The binder covers a largely helical surface of the DUF6455 domain-containing protein from Yoonia sediminilitoris, where aromatic and aliphatic side chains mingle with polar and charged ones.

Target sequence: MKPMGEPRKHYWQVLKMANATGTPLQAAFEDGDLGSADFADLITKCQRCPQPEKCSVILDRVRKLPDTPDFCPNRETYARLRRQA

Starting design, a 69-residue minibinder: RRKVRIRLKDFTDPEERRVAKEHLEDFIAYLQGGEPDEDLSDDEIERIVEQYEFLDDIIEAAAEVARAA

Computed backbone of the complex, before any changes:
């Protein structure tokens, strides 16, 4: 199915974006701010990203971003996790 | 945190098992600052998951993603 990207690719994009934006995934899991359903939702939303190629280019070129790009469907989640940390 | 230990061998669906293993290997590499191409044995993965309890959440998330696909 075409909207279903390879889960591993989008899994890594979630991890790279969290790392680049300083989103503390490990702490969020440990503190209960992020559950398994929440993490699966990050991956699923990333598979539906409106600009997946632009996201890949950004993540290949930079290791640190001041904020999550506006097009990212997970932007609000990353911001919430950073506030809760 | 509720402790239901889901092991890779407990998956009856081979696709769910494959996805869960890939996600665990990738997340472990991510924690070590590495690249997503390290192959780990099921025993080695189980040892690491025992050390990092939150990885149970990664296993559950991987199964959910596989079912949604």
């Amino acid at each position: 199915m075409k909207p279903m990207g390879e889960p591993r690719k989008h899994y890594w994009q979630v991890l790279k974006m969290a790392n680049a934006t300083g989103t503390p995934l490990q702490a969020a899991f440990e503190d209960g701010d992020l559950g398994s359903a929440d993490f699966a939702d990050l991956i699923t939303k990333c598979q539906r990203c409106p600009q997946p190629e632009k996201c890949s280019v950004i993540l290949d070129r930079v290791r640190k971003l001041p904020d999550t790009p506006d097009f990212c469907p997970n932007r609000e989640t990353y911001a919430r996790l950073r506030r809760q940390a | 945190r509720r402790k239901v230990r889901i092991r890779l061998k407990d998956f009856t669906d081979p696709e769910e098992r494959r996805v869960a293993k890939e996600h665990l290997e990738d997340f472990i590499a991510y924690l070590q600052g590495g690249e997503p191409d390290e192959d780990l044995s099921d025993d080695e993965i189980e040892r690491i998951v025992e050390q990092y309890e939150f990885l149970d959440d990664i296993i559950e998330a991987a199964a959910e993603v596989a079912r949604a696909a």

Every structure and effect described here comes from computation rather than measurement. The binder meets the target through its first and third helices and a loop. Each mutant is made from the best design so far, the incumbent, and compared with it.

Problem: Binder F27 rests on target Y11, L15 and F39, binder G34 grazes target W12, and binder F54 lies against target Q26, F29 and E30. Are F27L, G34W and F54Y together harmful or helpful to the complex?

Solution: Very harmful, by prediction. The mutant cannot be placed on the target with confidence, and no single mutation can be blamed.

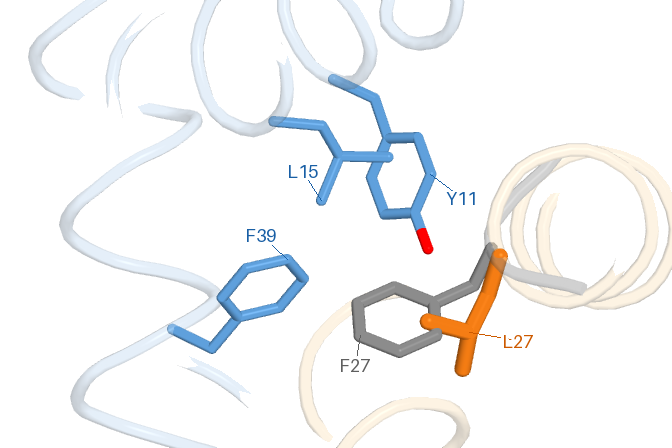
F27L, overlaid on the incumbent's pose near target Y11, L15 and F39, with the old side chain gray, the new one orange and target residues blue. Dashes in these pictures mark polar contacts in a single prediction; the discussion ignores those that don't recur across predictions.

Problem: Binder D26, in the first helix, touches target R8, Y11 and W12, with a salt bridge to R8 and a hydrogen bond to W12. Judge D26Q: does binding drop?

Solution: No, predicted binding holds steady. Glutamine keeps the packing against Y11 and W12 but loses both polar links, which suggests they bring little net benefit.

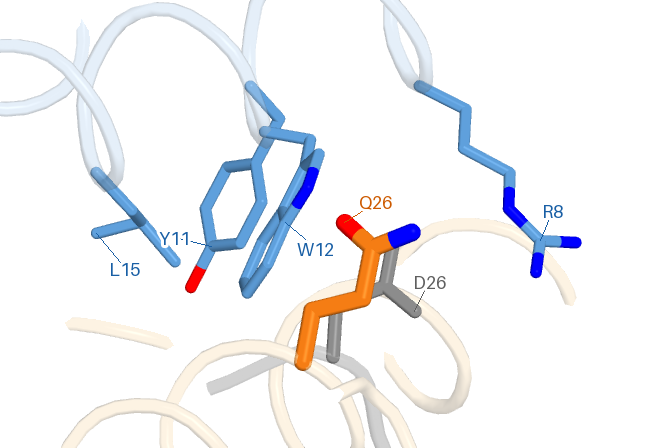
D26Q beside target R8, Y11, W12 and L15.

Problem: Binder F54, in the third helix, covers target Q26, F29 and E30. Should F54A be avoided?

Solution: Yes, predicted binding drops. No reliable arrangement emerges, plausibly because a methyl group cannot cover the surface that the ring does.

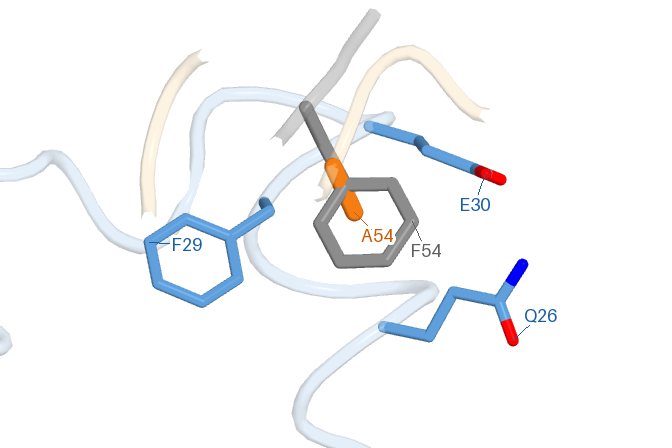
F54A beside target Q26, F29 and E30.

Problem: Binder loop residue P36 leans on target W12, and binder F54 on target Q26, F29 and E30. Hypothetically, would P36Y with F54L make binding worse or better?

Solution: Far worse, as computed. The binder's placement becomes uncertain. Losing the rigid proline, the aromatic ring or both could be responsible.

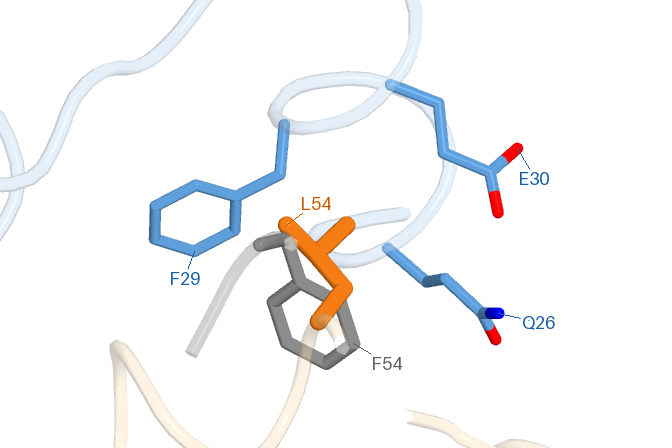
F54L with target Q26, F29 and E30.

Problem: Binder E64, in the third helix, sits against target A40. Is E64I harmful or helpful to the complex?

Solution: Helpful, by prediction, and this mutant becomes the incumbent. Isoleucine reaches target A37 as well as A40. Alanines offer a carboxylate no charged partner, so a nonpolar side chain probably suits them better.

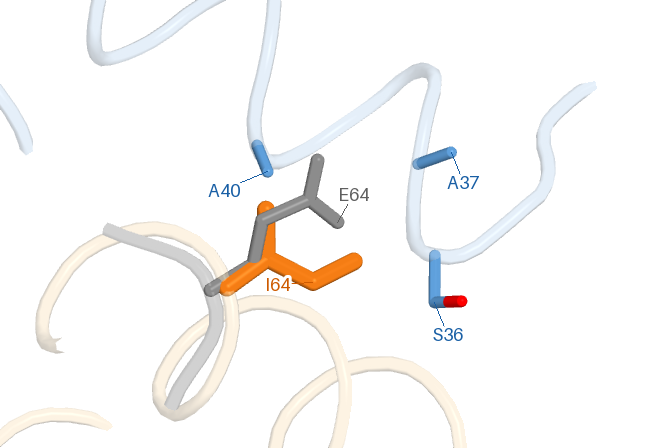
E64I facing target S36, A37 and A40.

Problem: Binder H23, in the first helix, touches target Y11 and shares a backbone hydrogen bond with it. Judge H23F: does binding drop?

Solution: No, modelled binding stays level, and the incumbent stands. Phenylalanine keeps both interactions and reaches target I43, while binder F27 loses target F39. Gain and loss may cancel.

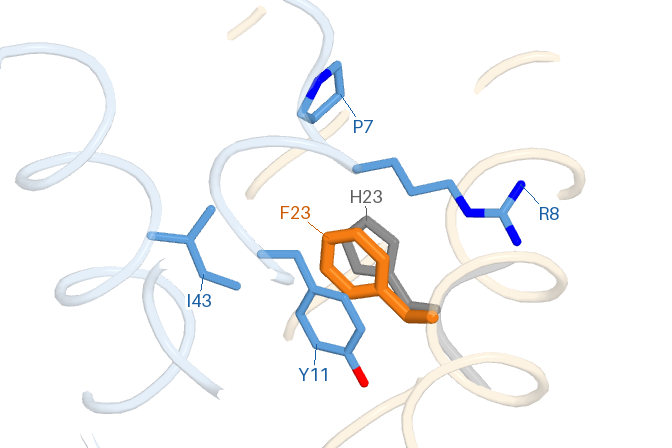
H23F among target P7, R8, Y11 and I43.

Problem: Binder H23 meets target Y11, and binder L31 rests on target Q26. Should H23F with L31Q be avoided?

Solution: Not necessarily; the pair is predicted to be neutral, though it is not kept. Binder F23 adds target P7 and I43, and binder Q31 hydrogen-bonds to target Q26. Perhaps offsetting this, binder F27 loses target Y11 and F39, and binder F54 loses target E30.

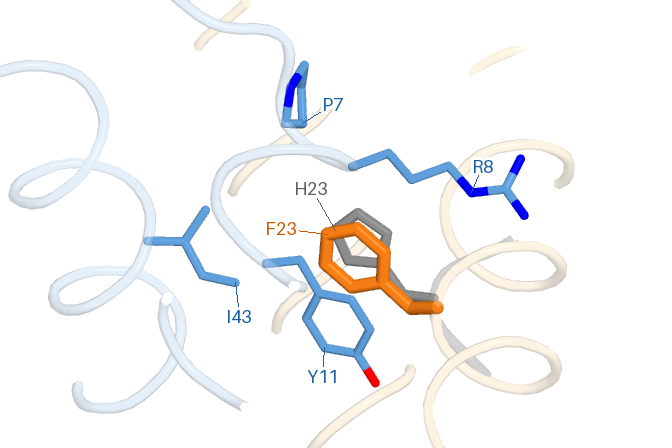
H23F with target P7, R8, Y11 and I43.

Problem: Binder E22 forms a salt bridge with target R8, binder Y30 touches target W12, L15 and N19, and binder F54 covers target Q26, F29 and E30. Would E22T, Y30L and F54Y together make binding worse or better?

Solution: Much worse, in the prediction. No trustworthy complex results. A charge pair and two aromatic sites change at once, so their costs cannot be separated.

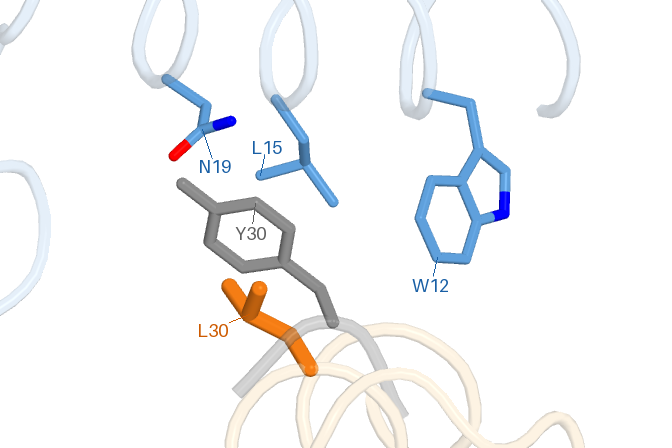
Y30L, overlaid on the incumbent's pose near target W12, L15 and N19.

Problem: Binder I58, in the third helix, nestles against target F29 and F39. Is I58F harmful or helpful to the complex?

Solution: Severely harmful, as modelled. The binder has no convincing placement, and a likely reason is that the larger ring lacks room beside the two target phenylalanines.

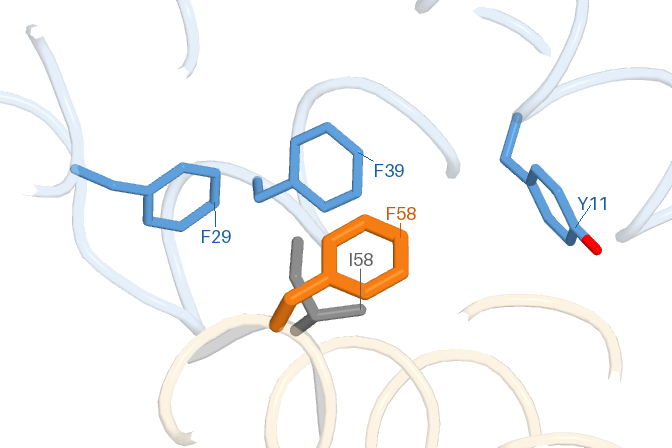
I58F beside target Y11, F29 and F39.

Problem: Binder F27, in the first helix, contacts target Y11, L15 and F39. Judge F27Y: does binding drop?

Solution: No, predicted binding is about unchanged, and the incumbent stays. Tyrosine retains Y11 and L15 but loses F39, and binder F54 loses target E30. Keeping an aromatic ring may be enough here.

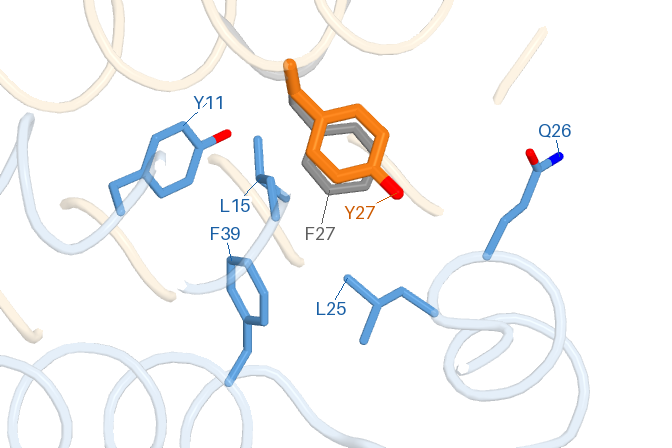
F27Y among target Y11, L15, L25, Q26 and F39.

Problem: Binder D26 pairs with the charge of target R8, lies against target Y11 and W12, and hydrogen-bonds to the latter. Should D26M be avoided?

Solution: No, it boosts predicted binding and joins E64I in the incumbent. Methionine lies along R8, Y11 and W12. Elsewhere, binder Y30 gains target L25, binder D39 forms a salt bridge with target K2, and binder F27 loses target Y11. Since glutamine is merely neutral here, the gain probably comes from setting a flexible, nonpolar chain against the aromatic rings.

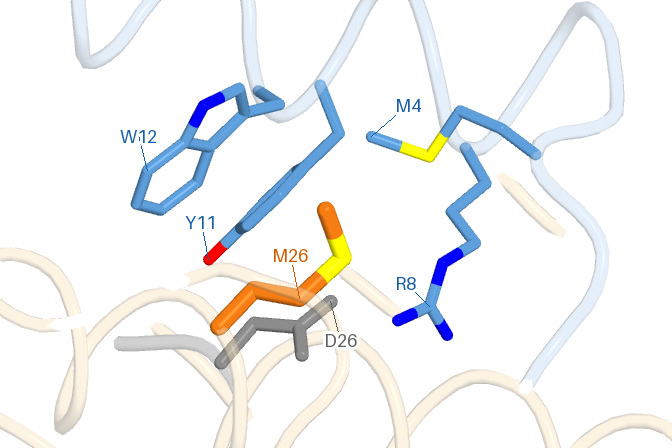
D26M beside target M4, R8, Y11 and W12.

Problem: Binder D13 sits in a loop without lasting target contact, while binder I58 touches target F29 and F39. Hypothetically, would D13N with I58V make binding worse or better?

Solution: Better, as computed, and both mutations are carried forward. Binder N13 still has no lasting contact, and binder V58 touches only target F29. A smaller side chain may ease crowding, which fits the failure of phenylalanine there, but neither mutation is tested alone.

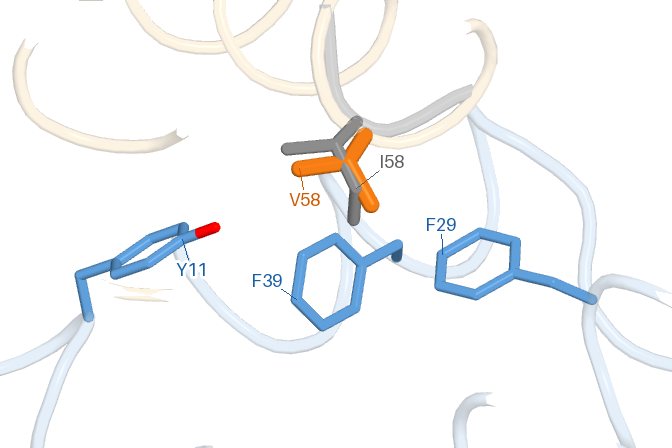
I58V with target Y11, F29 and F39.

Problem: Binder M26 contacts target R8, Y11 and W12, and binder Y30 contacts target W12, L15 and L25. Binder P36 touches target W12 and has a backbone hydrogen bond to target R8. Are M26W, Y30I and P36I together harmful or helpful?

Solution: Very harmful, by prediction. The mutant has no dependable position on the target. All three sites border target W12, so the fit around that ring may be spoiled.

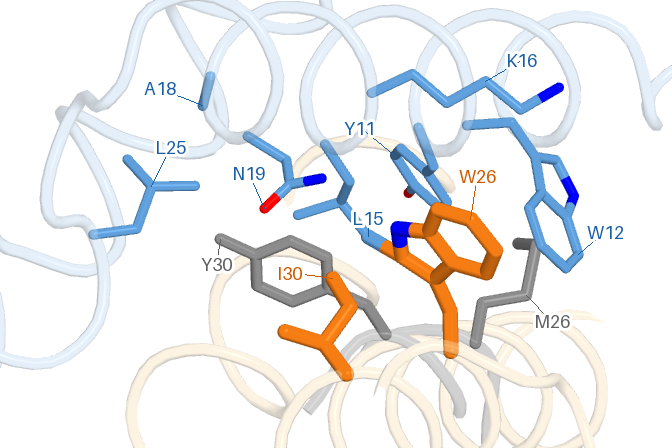
M26W and Y30I near target Y11, W12, L15, N19 and L25.

Problem: Binder E22 makes a salt bridge with target R8, binder Y30 rests on target W12, L15 and L25, and binder Y52 just brushes target Q26. Judge the E22G, Y30F and Y52Q mutant: does binding drop?

Solution: Yes, predicted binding drops steeply. Binder G22 has only a backbone hydrogen bond to R8, binder F30 trades target L25 for N19, and binder Q52 still brushes Q26. Binder F27 regains target Y11, and binder D57 gains a backbone hydrogen bond to target S36. The lost salt bridge, glycine's weak helix preference or the missing tyrosine hydroxyl could each contribute.

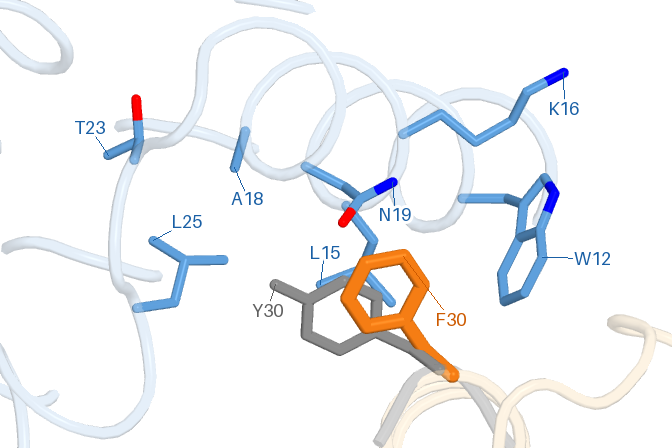
Y30F near target W12, L15, N19 and L25.

Problem: Binder F27 now contacts target L15, L25, F29 and F39, binder D39 has no persistent partner, and binder V65 rests on target A40 and I43. Should the combination of F27L, D39L and V65T be avoided?

Solution: Yes, modelled binding falls sharply. Binder L27 reaches only target Y11 and L15, binder T65 merely skims A40 and I43, and binder L39 remains unengaged. Binder Y30 also loses target L25. Thinner nonpolar packing from both helices is a plausible cause.

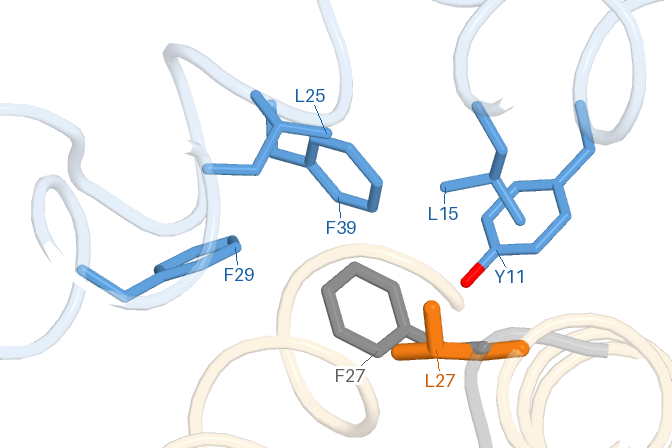
F27L among target Y11, L15, L25, F29 and F39.

Problem: Binder H23 still has its packing and backbone hydrogen bond with target Y11. Would H23F make the present incumbent bind worse or better?

Solution: Worse, in the prediction. Phenylalanine again adds target I43, but binder P36 loses its backbone hydrogen bond to target R8. The same mutation is neutral in an earlier incumbent, so its effect seems to depend on the surrounding sequence.

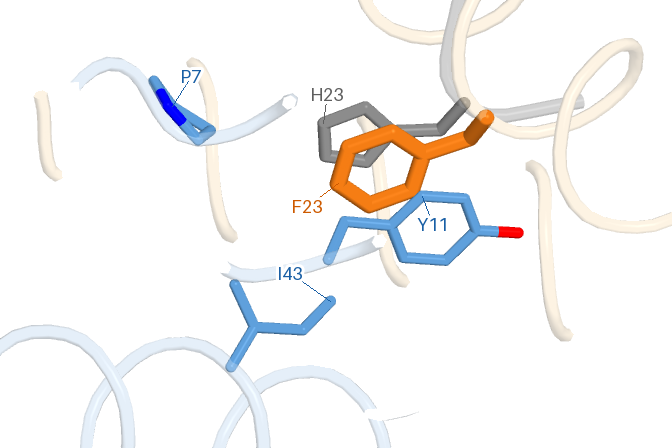
H23F beside target P7, Y11 and I43.

Problem: In the binder's loops, K9 and D39 lack steady target contacts, and Y52 only grazes target Q26. Are K9S, D39E and Y52N together harmful or helpful to the complex?

Solution: Helpful, as computed, and all three enter the incumbent. None of the new residues touches the target steadily, so the contacts do not explain the gain.

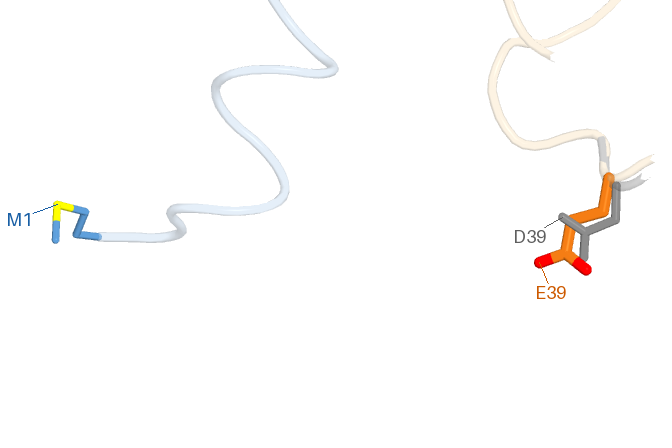
D39E with target M1.

Problem: In this incumbent too, binder H23 lies against target Y11 and shares a backbone hydrogen bond with it. Judge H23F here: does binding drop?

Solution: Yes, predicted binding drops. Phenylalanine keeps Y11 and adds target I43, while binder A61 loses target A40. Every mutant carrying this ring gives up a contact elsewhere, suggesting that it nudges the interface in a way the later incumbents tolerate less well.

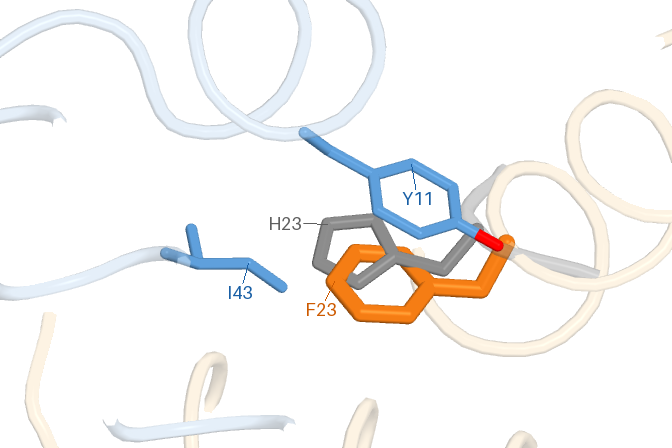
H23F with target Y11 and I43.

The best design overall carries K9S, D13N, D26M, D39E, Y52N, I58V and E64I. It is predicted to bind far better than the starting design, with a confidently modelled interface.

Final sequence: RRKVRIRLSDFTNPEERRVAKEHLEMFIAYLQGGEPDEELSDDEIERIVEQNEFLDDVIEAAAIVARAA

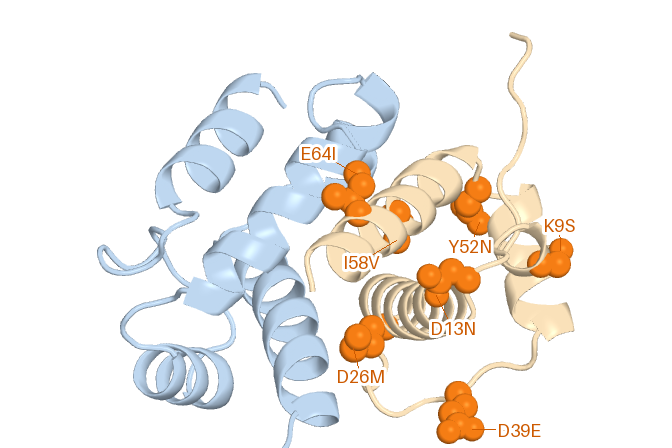
The whole final complex, with the target pale blue, the binder pale orange and side chains that differ from the start as orange spheres.

What does this target want from a binder? The predictions favor a mostly nonpolar face with aromatic rings at three binder positions: F27 against target L15, L25, F29 and F39; Y30 against target W12, L15, N19 and L25; and F54 against target Q26, F29 and E30. Removing a ring is tested alone only at 54, so the case for 27 and 30 rests on their contacts and on combined mutations.

Around these, the predictions favor methionine at binder position 26 beside target Y11 and W12, and isoleucine at 64 over target A37 and A40. Binder position 58 suits a compact aliphatic residue, and binder A61 and V65 continue the nonpolar strip. The best design also keeps binder E22 by target R8, binder H23 by target Y11 and binder P36 by target W12.

The predictions argue against phenylalanine at binder position 58, alanine at 54, and combinations that strip away the central rings. They also discourage phenylalanine at 23, which makes extra contact yet is neutral at best.